Student: The target is a DUF3489 domain-containing protein from Hyphomicrobiales, possibly just one domain of it: MAKPKPQPIADAAPATLTSRTTKQELVLSLLNRKEGASVEDIMKATSWQGHSVRGFFAGTVKKKLGFTLTSSRAEGEVRRYRIELRGAR

The starting minibinder has 92 residues: QKKSFKEIEEEIEKESDRIFKKSDKQLFKDLGDKYSDEEVQADLMDVFVETDDEKETAKALDKFFKKYGLSKKTQKVHKKEQKEFWDFVDNL

Predicted complex (target, then binder):
């Protein structure tokens, strides 16, 4: 009982064998969830610094992919970001 | 051959790091212990999330600078680097 390390939900998708894991795919997955993701969540998941998260949001998500980014903050919690897939521009 | 979307994304990540790394370090040094890093980072992120073009982003960035009382030197560096980044992204 030395390691109660639950695997992430990704345990249910072991067949995806890519030789390189893209950080974009990870971040977009986090942003597409109902609860979204905080900047800290994204930094931890990618090992990016804050400026890289900012560049990804502005350059990749909004400019190149054309997704709508929104933010919300529950009372007493950090701000969370989500994407809305309105279609590429 | 034309660059793939993955290559474009990697270039954006690399260029963001190159362009903004020094100025973000200076920004947080200027703020010291007055504000939490999470609070400042969230407000800075909203500058880019809540705006849809370079002109709106520049206005929001000015409001951010005023809110946190940042030096004009820091403001000028950030504005220059923001424009450099947008020019880079526009030309990908």

Where do they meet?

Tutor: Mainly along the target's largely helical stretch from Trp48 to Lys64, with additions around Gln24 and between Leu69 and Tyr81. All the structures and binding effects here come from computation, not measurement. Each candidate is compared with the parent sequence, the best design up to that point.

Student: Is the F20E candidate a stronger binder than the parent sequence, or a weaker one?

Tutor: A weaker one, by prediction. The binder's Phe20, in helix 1, rests against target His51. With glutamate, no reliable bound arrangement emerges, which suggests that a carboxylate cannot replace the aromatic surface.

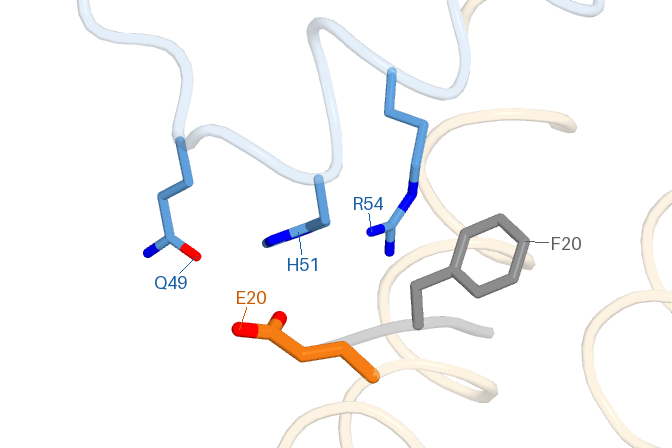
F20E beside target Gln49, His51 and Arg54, with the old side chain gray, the new one orange and target residues blue. Only one of the repeated predictions is pictured each time, with dashes for its possible hydrogen bonds; some don't hold up in repeat predictions, and the text doesn't count them.

Student: Would the binder bind better or worse after T51D?

Tutor: Worse, the predictions say. The binder's loop residue Thr51 makes a backbone hydrogen bond with target Lys62, and with aspartate the docking becomes uncertain. Aspartate has the same backbone atoms, so perhaps it changes the loop's shape.

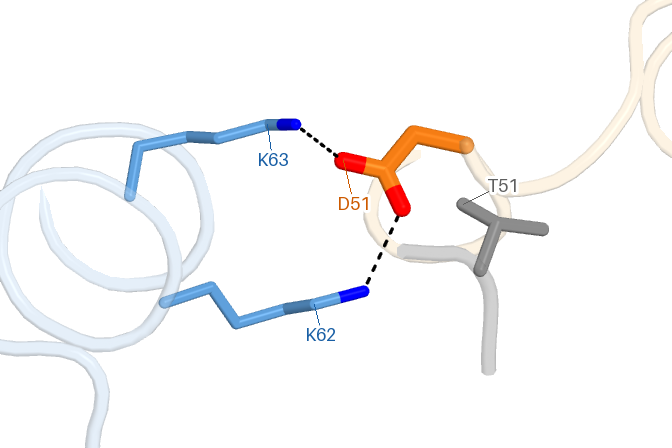
T51D with target Lys62 and Lys63.

Student: How would binding shift with M45Y?

Tutor: It is expected to weaken. Met45, in binder helix 2, nestles among target Val39, Val53, Arg54, Phe57 and Tyr81. The candidate has no dependable fit, possibly because a rigid ring cannot adapt to that pocket as methionine does.

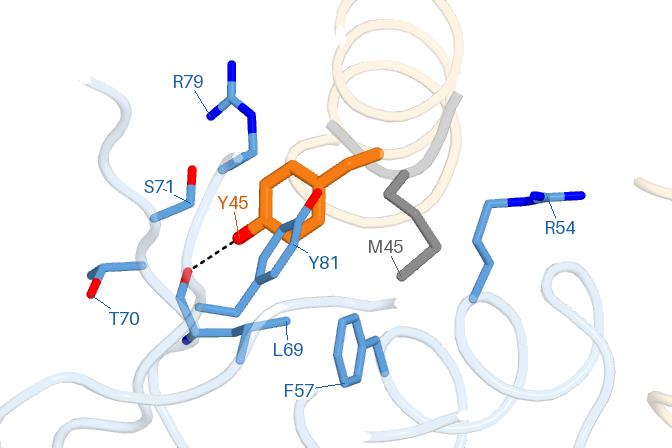
M45Y with target residues including Arg54, Phe57, Leu69 and Tyr81.

Student: Does Q41D make a stronger binder or a weaker one?

Tutor: Neither; predicted binding is about equal. The binder's Gln41 only grazes target Val39, Gly50, His51 and Arg54, and aspartate makes no lasting contact, so little seems to be lost. The mutation is not kept.

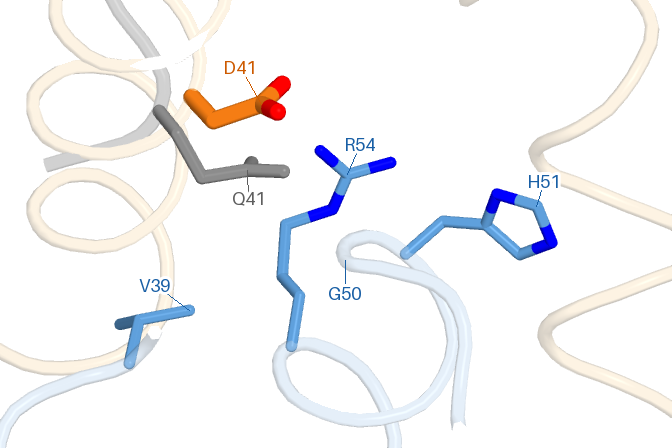
Q41D with target Val39, Gly50, His51 and Arg54.

Student: Is binding better or worse after D24H?

Tutor: Worse, as modelled. The binder's Asp24 forms a salt bridge with target Arg54. Histidine leaves the binder without a convincing placement, plausibly because the negative charge is gone.

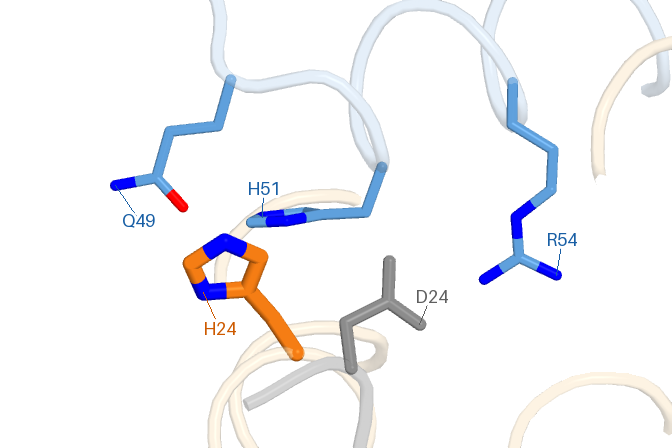
D24H with target Gln49, His51 and Arg54.

Student: How would binding respond to E9Q?

Tutor: It is predicted to stay about the same. Glu9, in binder helix 1, lies against target Gln24 and Thr60. Glutamine keeps both contacts and adds a hydrogen bond to Thr60, so the charge seems dispensable here. The parent sequence keeps Glu9.

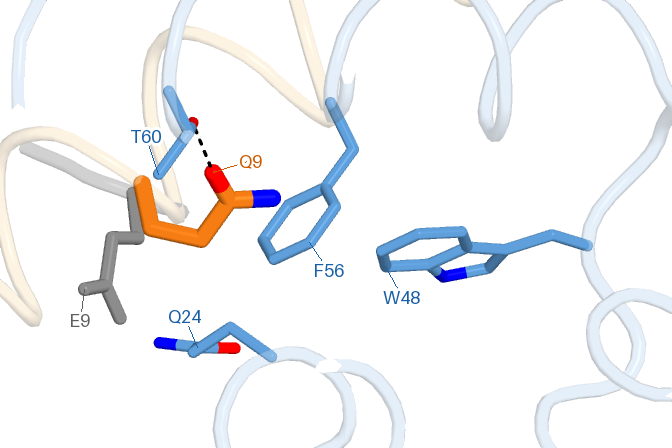
E9Q with target Gln24, Trp48, Phe56 and Thr60.

Student: Which describes the L44S candidate, stronger or weaker?

Tutor: Weaker, by computation. The binder's Leu44 leans on target Arg54, whereas the serine version cannot be placed with confidence. Serine is probably too small and polar to cover arginine's hydrocarbon stem.

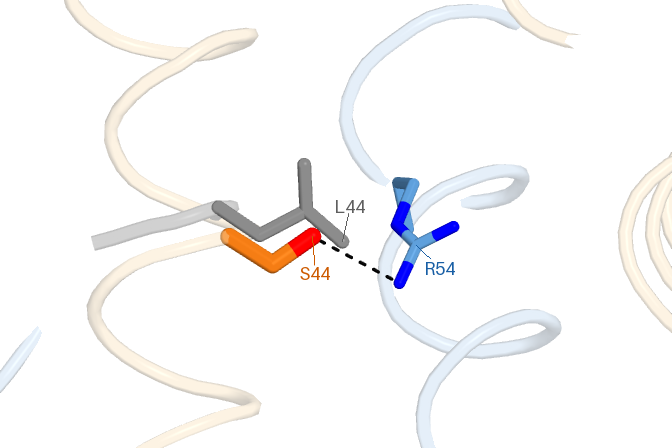
L44S with target Arg54.

Student: Would the binder do better or worse with A42E?

Tutor: Far better, in the predictions. Ala42, in binder helix 2, makes a backbone hydrogen bond with target Tyr81. Glutamate instead lies along target Arg79 and hydrogen-bonds to its backbone, while binder Phe85 gains contact with target Ala58. A longer, acidic side chain likely suits this arginine-bearing loop. A42E joins the parent sequence.

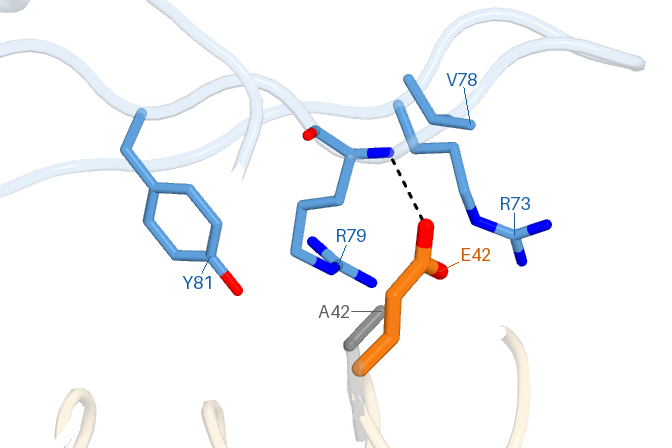
A42E with target Arg73, Val78, Arg79 and Tyr81.

Student: How would binding shift if that new parent took on I12E?

Tutor: It is predicted to weaken. The binder's Ile12 covers target Gly59 and Thr60. Glutamate trades this for a hydrogen bond to target Gln24 and a salt bridge with Lys64. Other contacts rearrange, and binder Phe5 and Trp86 leave target Leu65 and Ala58, respectively. The new polar bonds apparently do not repay the lost packing.

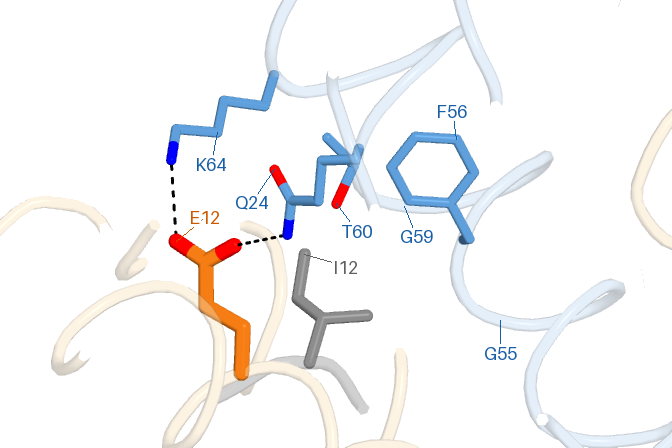
I12E with target residues including Gln24, Gly59, Thr60 and Lys64.

Student: With Glu42 in the binder, does M45Y give a stronger or weaker candidate?

Tutor: A far weaker one, as modelled. Met45 here touches target Val39, Val53, Arg54 and Phe57, and tyrosine again yields no trustworthy complex. The pocket seems to suit the ring poorly in either background.

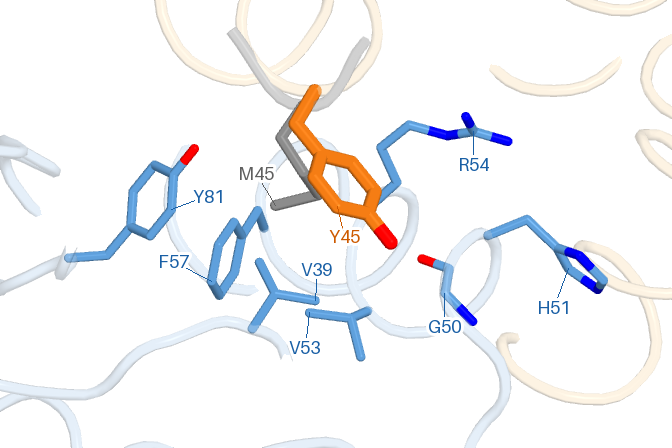
M45Y with target residues including Val39, Val53, Arg54 and Phe57.

Student: Is binding better or worse after W86M?

Tutor: Worse, by prediction. Trp86, in binder helix 4, spans target Ala58 and Lys63. Methionine reaches only Lys63, and binder Phe85 also loses Ala58. The broad indole ring probably helps keep this patch covered.

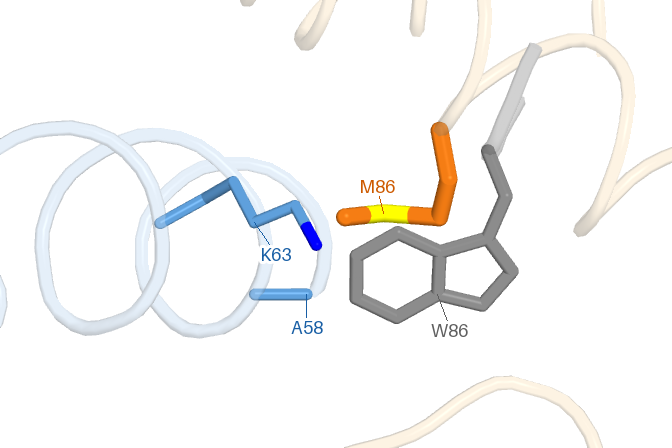
W86M with target Ala58 and Lys63.

Student: What would V89A do to binding?

Tutor: It is expected to weaken it greatly. The binder's Val89 sits against target Gly59 and Lys63, with a backbone hydrogen bond to Lys64. Alanine loses that bond and merely brushes the other two, and binder Phe5 and Glu9 lose contacts too. Valine's bulk may help seat helices 1 and 4 together.

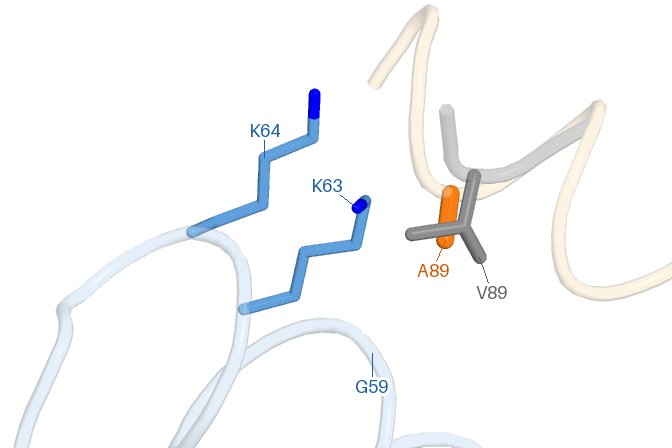
V89A with target Gly59, Lys63 and Lys64.

Student: Is the E50I candidate stronger or weaker than the parent sequence?

Tutor: Much weaker, by computation. The binder's Glu50 only skims target Lys62 and Ser71, and isoleucine skims Lys62 alone. Hydrogen bonds even appear elsewhere, so the contacts do not explain the drop.

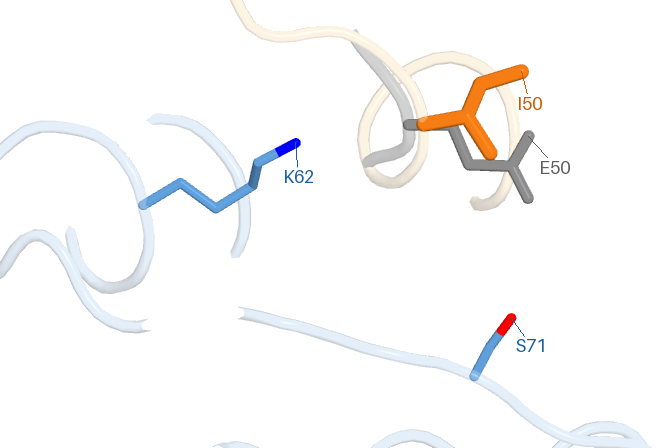
E50I with target Lys62 and Ser71.

Student: Would the binder bind better or worse after E42Q?

Tutor: Far worse, the predictions say. Glu42's packing and hydrogen bond with target Arg79 give way to faint contacts with Val78, Arg79 and Tyr81. Glutamine is nearly the same size, so the advantage of glutamate over both it and alanine likely depends on charge.

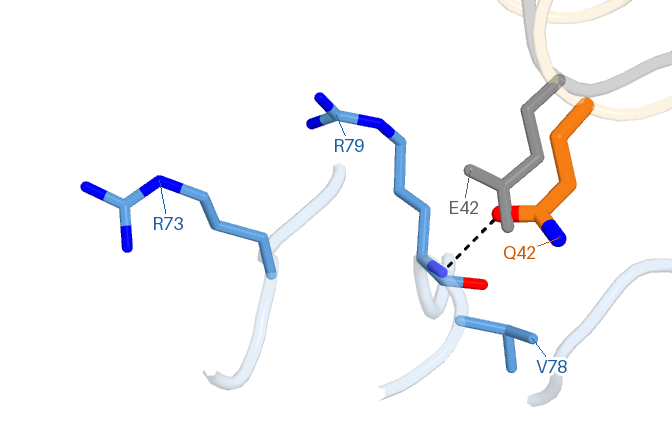
E42Q with target Arg73, Val78 and Arg79.

Student: How would binding shift with L44R?

Tutor: It is predicted to weaken sharply. Leu44's contact with target Arg54 is exchanged for an uncertain binding geometry. Repulsion between the arginines is plausible, and together with serine this suggests the position needs a nonpolar surface.

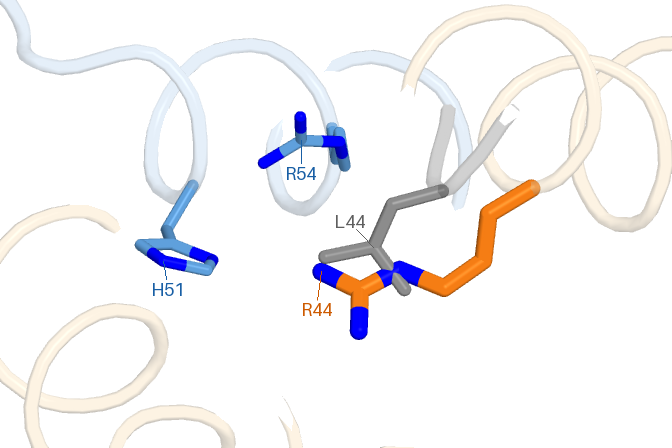
L44R with target His51 and Arg54.

Student: Does E13P make a stronger binder or a weaker one?

Tutor: A stronger one, as modelled. Glu13, in binder helix 1, lies against target Trp48. Proline keeps that contact and adds a backbone hydrogen bond to target Ser52. Binder Asp17 now packs against target His51, and binder Glu42 takes over from Asp46 in a salt bridge with target Arg79, although Met45 loses target Val39. Proline often disrupts helices, but its ring may suit the tryptophan's face here. E13P joins the parent sequence.

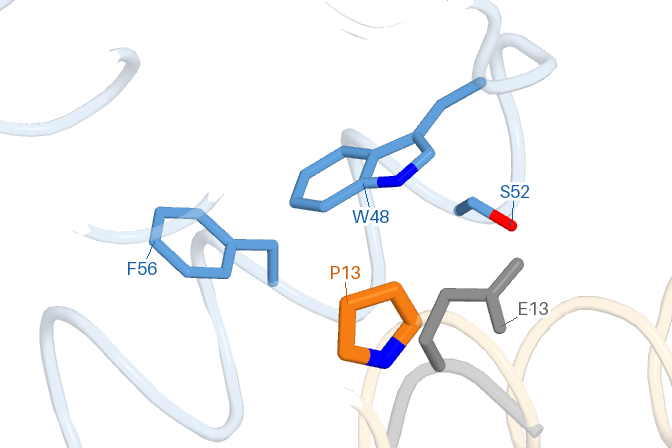
E13P with target Trp48, Ser52 and Phe56.

Student: Is binding better or worse after D17I?

Tutor: Much worse, by prediction. The binder's Asp17 touches and hydrogen-bonds to target His51. Isoleucine's side chain cannot make that bond and scarcely meets His51 or Ser52. The salt bridge with target Arg79 also reverts from Glu42 to Asp46. The histidine appears to want a polar partner here.

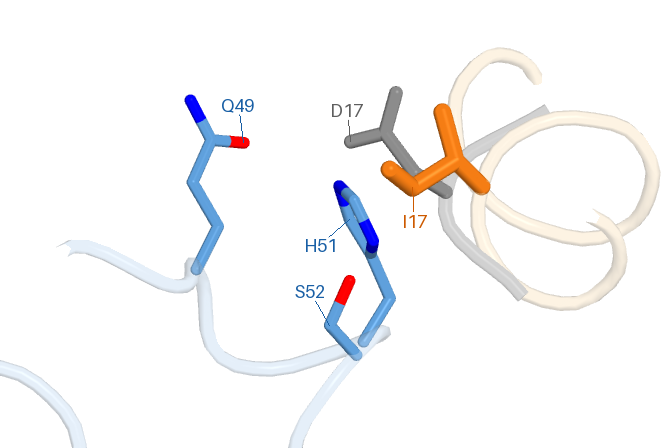
D17I with target Gln49, His51 and Ser52.

Student: How would binding shift with L44R, now that the binder has Pro13?

Tutor: It is again expected to weaken greatly. Where leucine rests on target Arg54, arginine holds no consistent contact, and the binder docks differently. That also fits charge repulsion.

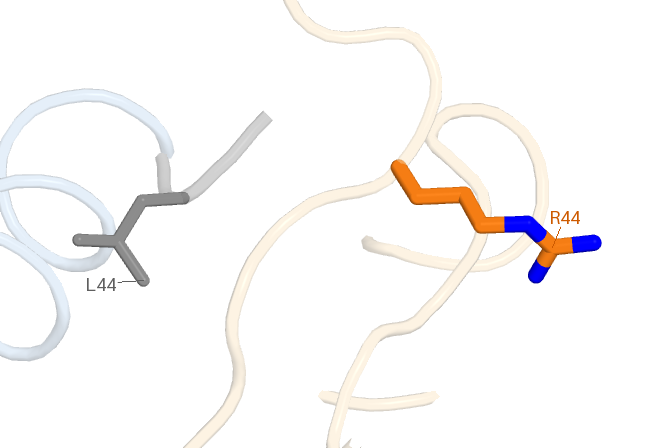
L44R, with the old binder laid onto the new pose and no target residue close enough to draw.

Student: Which design is best overall?

Tutor: The one carrying E13P/A42E, predicted to bind far better than the start, with a confidently modelled interface: QKKSFKEIEEEIPKESDRIFKKSDKQLFKDLGDKYSDEEVQEDLMDVFVETDDEKETAKALDKFFKKYGLSKKTQKVHKKEQKEFWDFVDNL

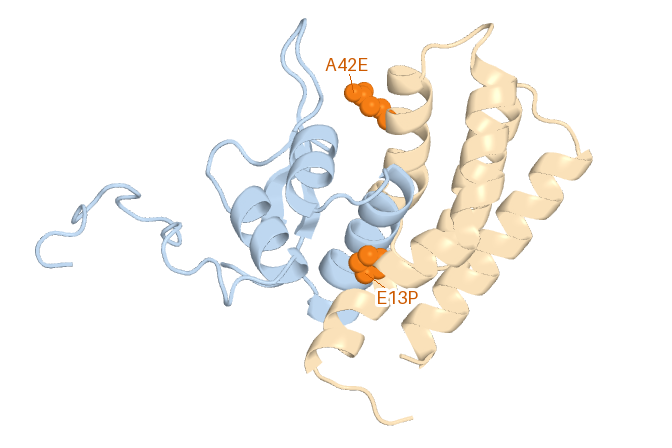
The whole final complex, with the target pale blue, the binder pale orange and the E13P/A42E side chains as orange spheres.

Student: What does this target want from a binder?

Tutor: The predictions favor nonpolar packing bordered by acidic side chains. In binder helix 2, that means flexible Met45 in the pocket by target Val53 and Phe57, Leu44 against target Arg54, and a negative charge at position 42, which ends up pairing with target Arg73 and Arg79.

In helix 1, they favor Ile12 over target Gly59 and Thr60, Pro13 on Trp48, hydrogen-bonding Asp17 and aromatic Phe20 at His51, and acidic Asp24 opposite Arg54. In helix 4, bulky Trp86 and Val89 cover target Ala58, Gly59 and Lys63. Binder Phe48, Val49, Asp52 and Asp90 also make contacts, but no candidate tests them.

Positions 9 and 41 tolerate the polar swaps tried, while Glu50 and Thr51 fare better than their replacements. The predictions argue against shrinking or charging the nonpolar contacts, putting tyrosine at 45, removing the acids at 17, 24 or 42, and placing a positive charge beside the target's Arg54.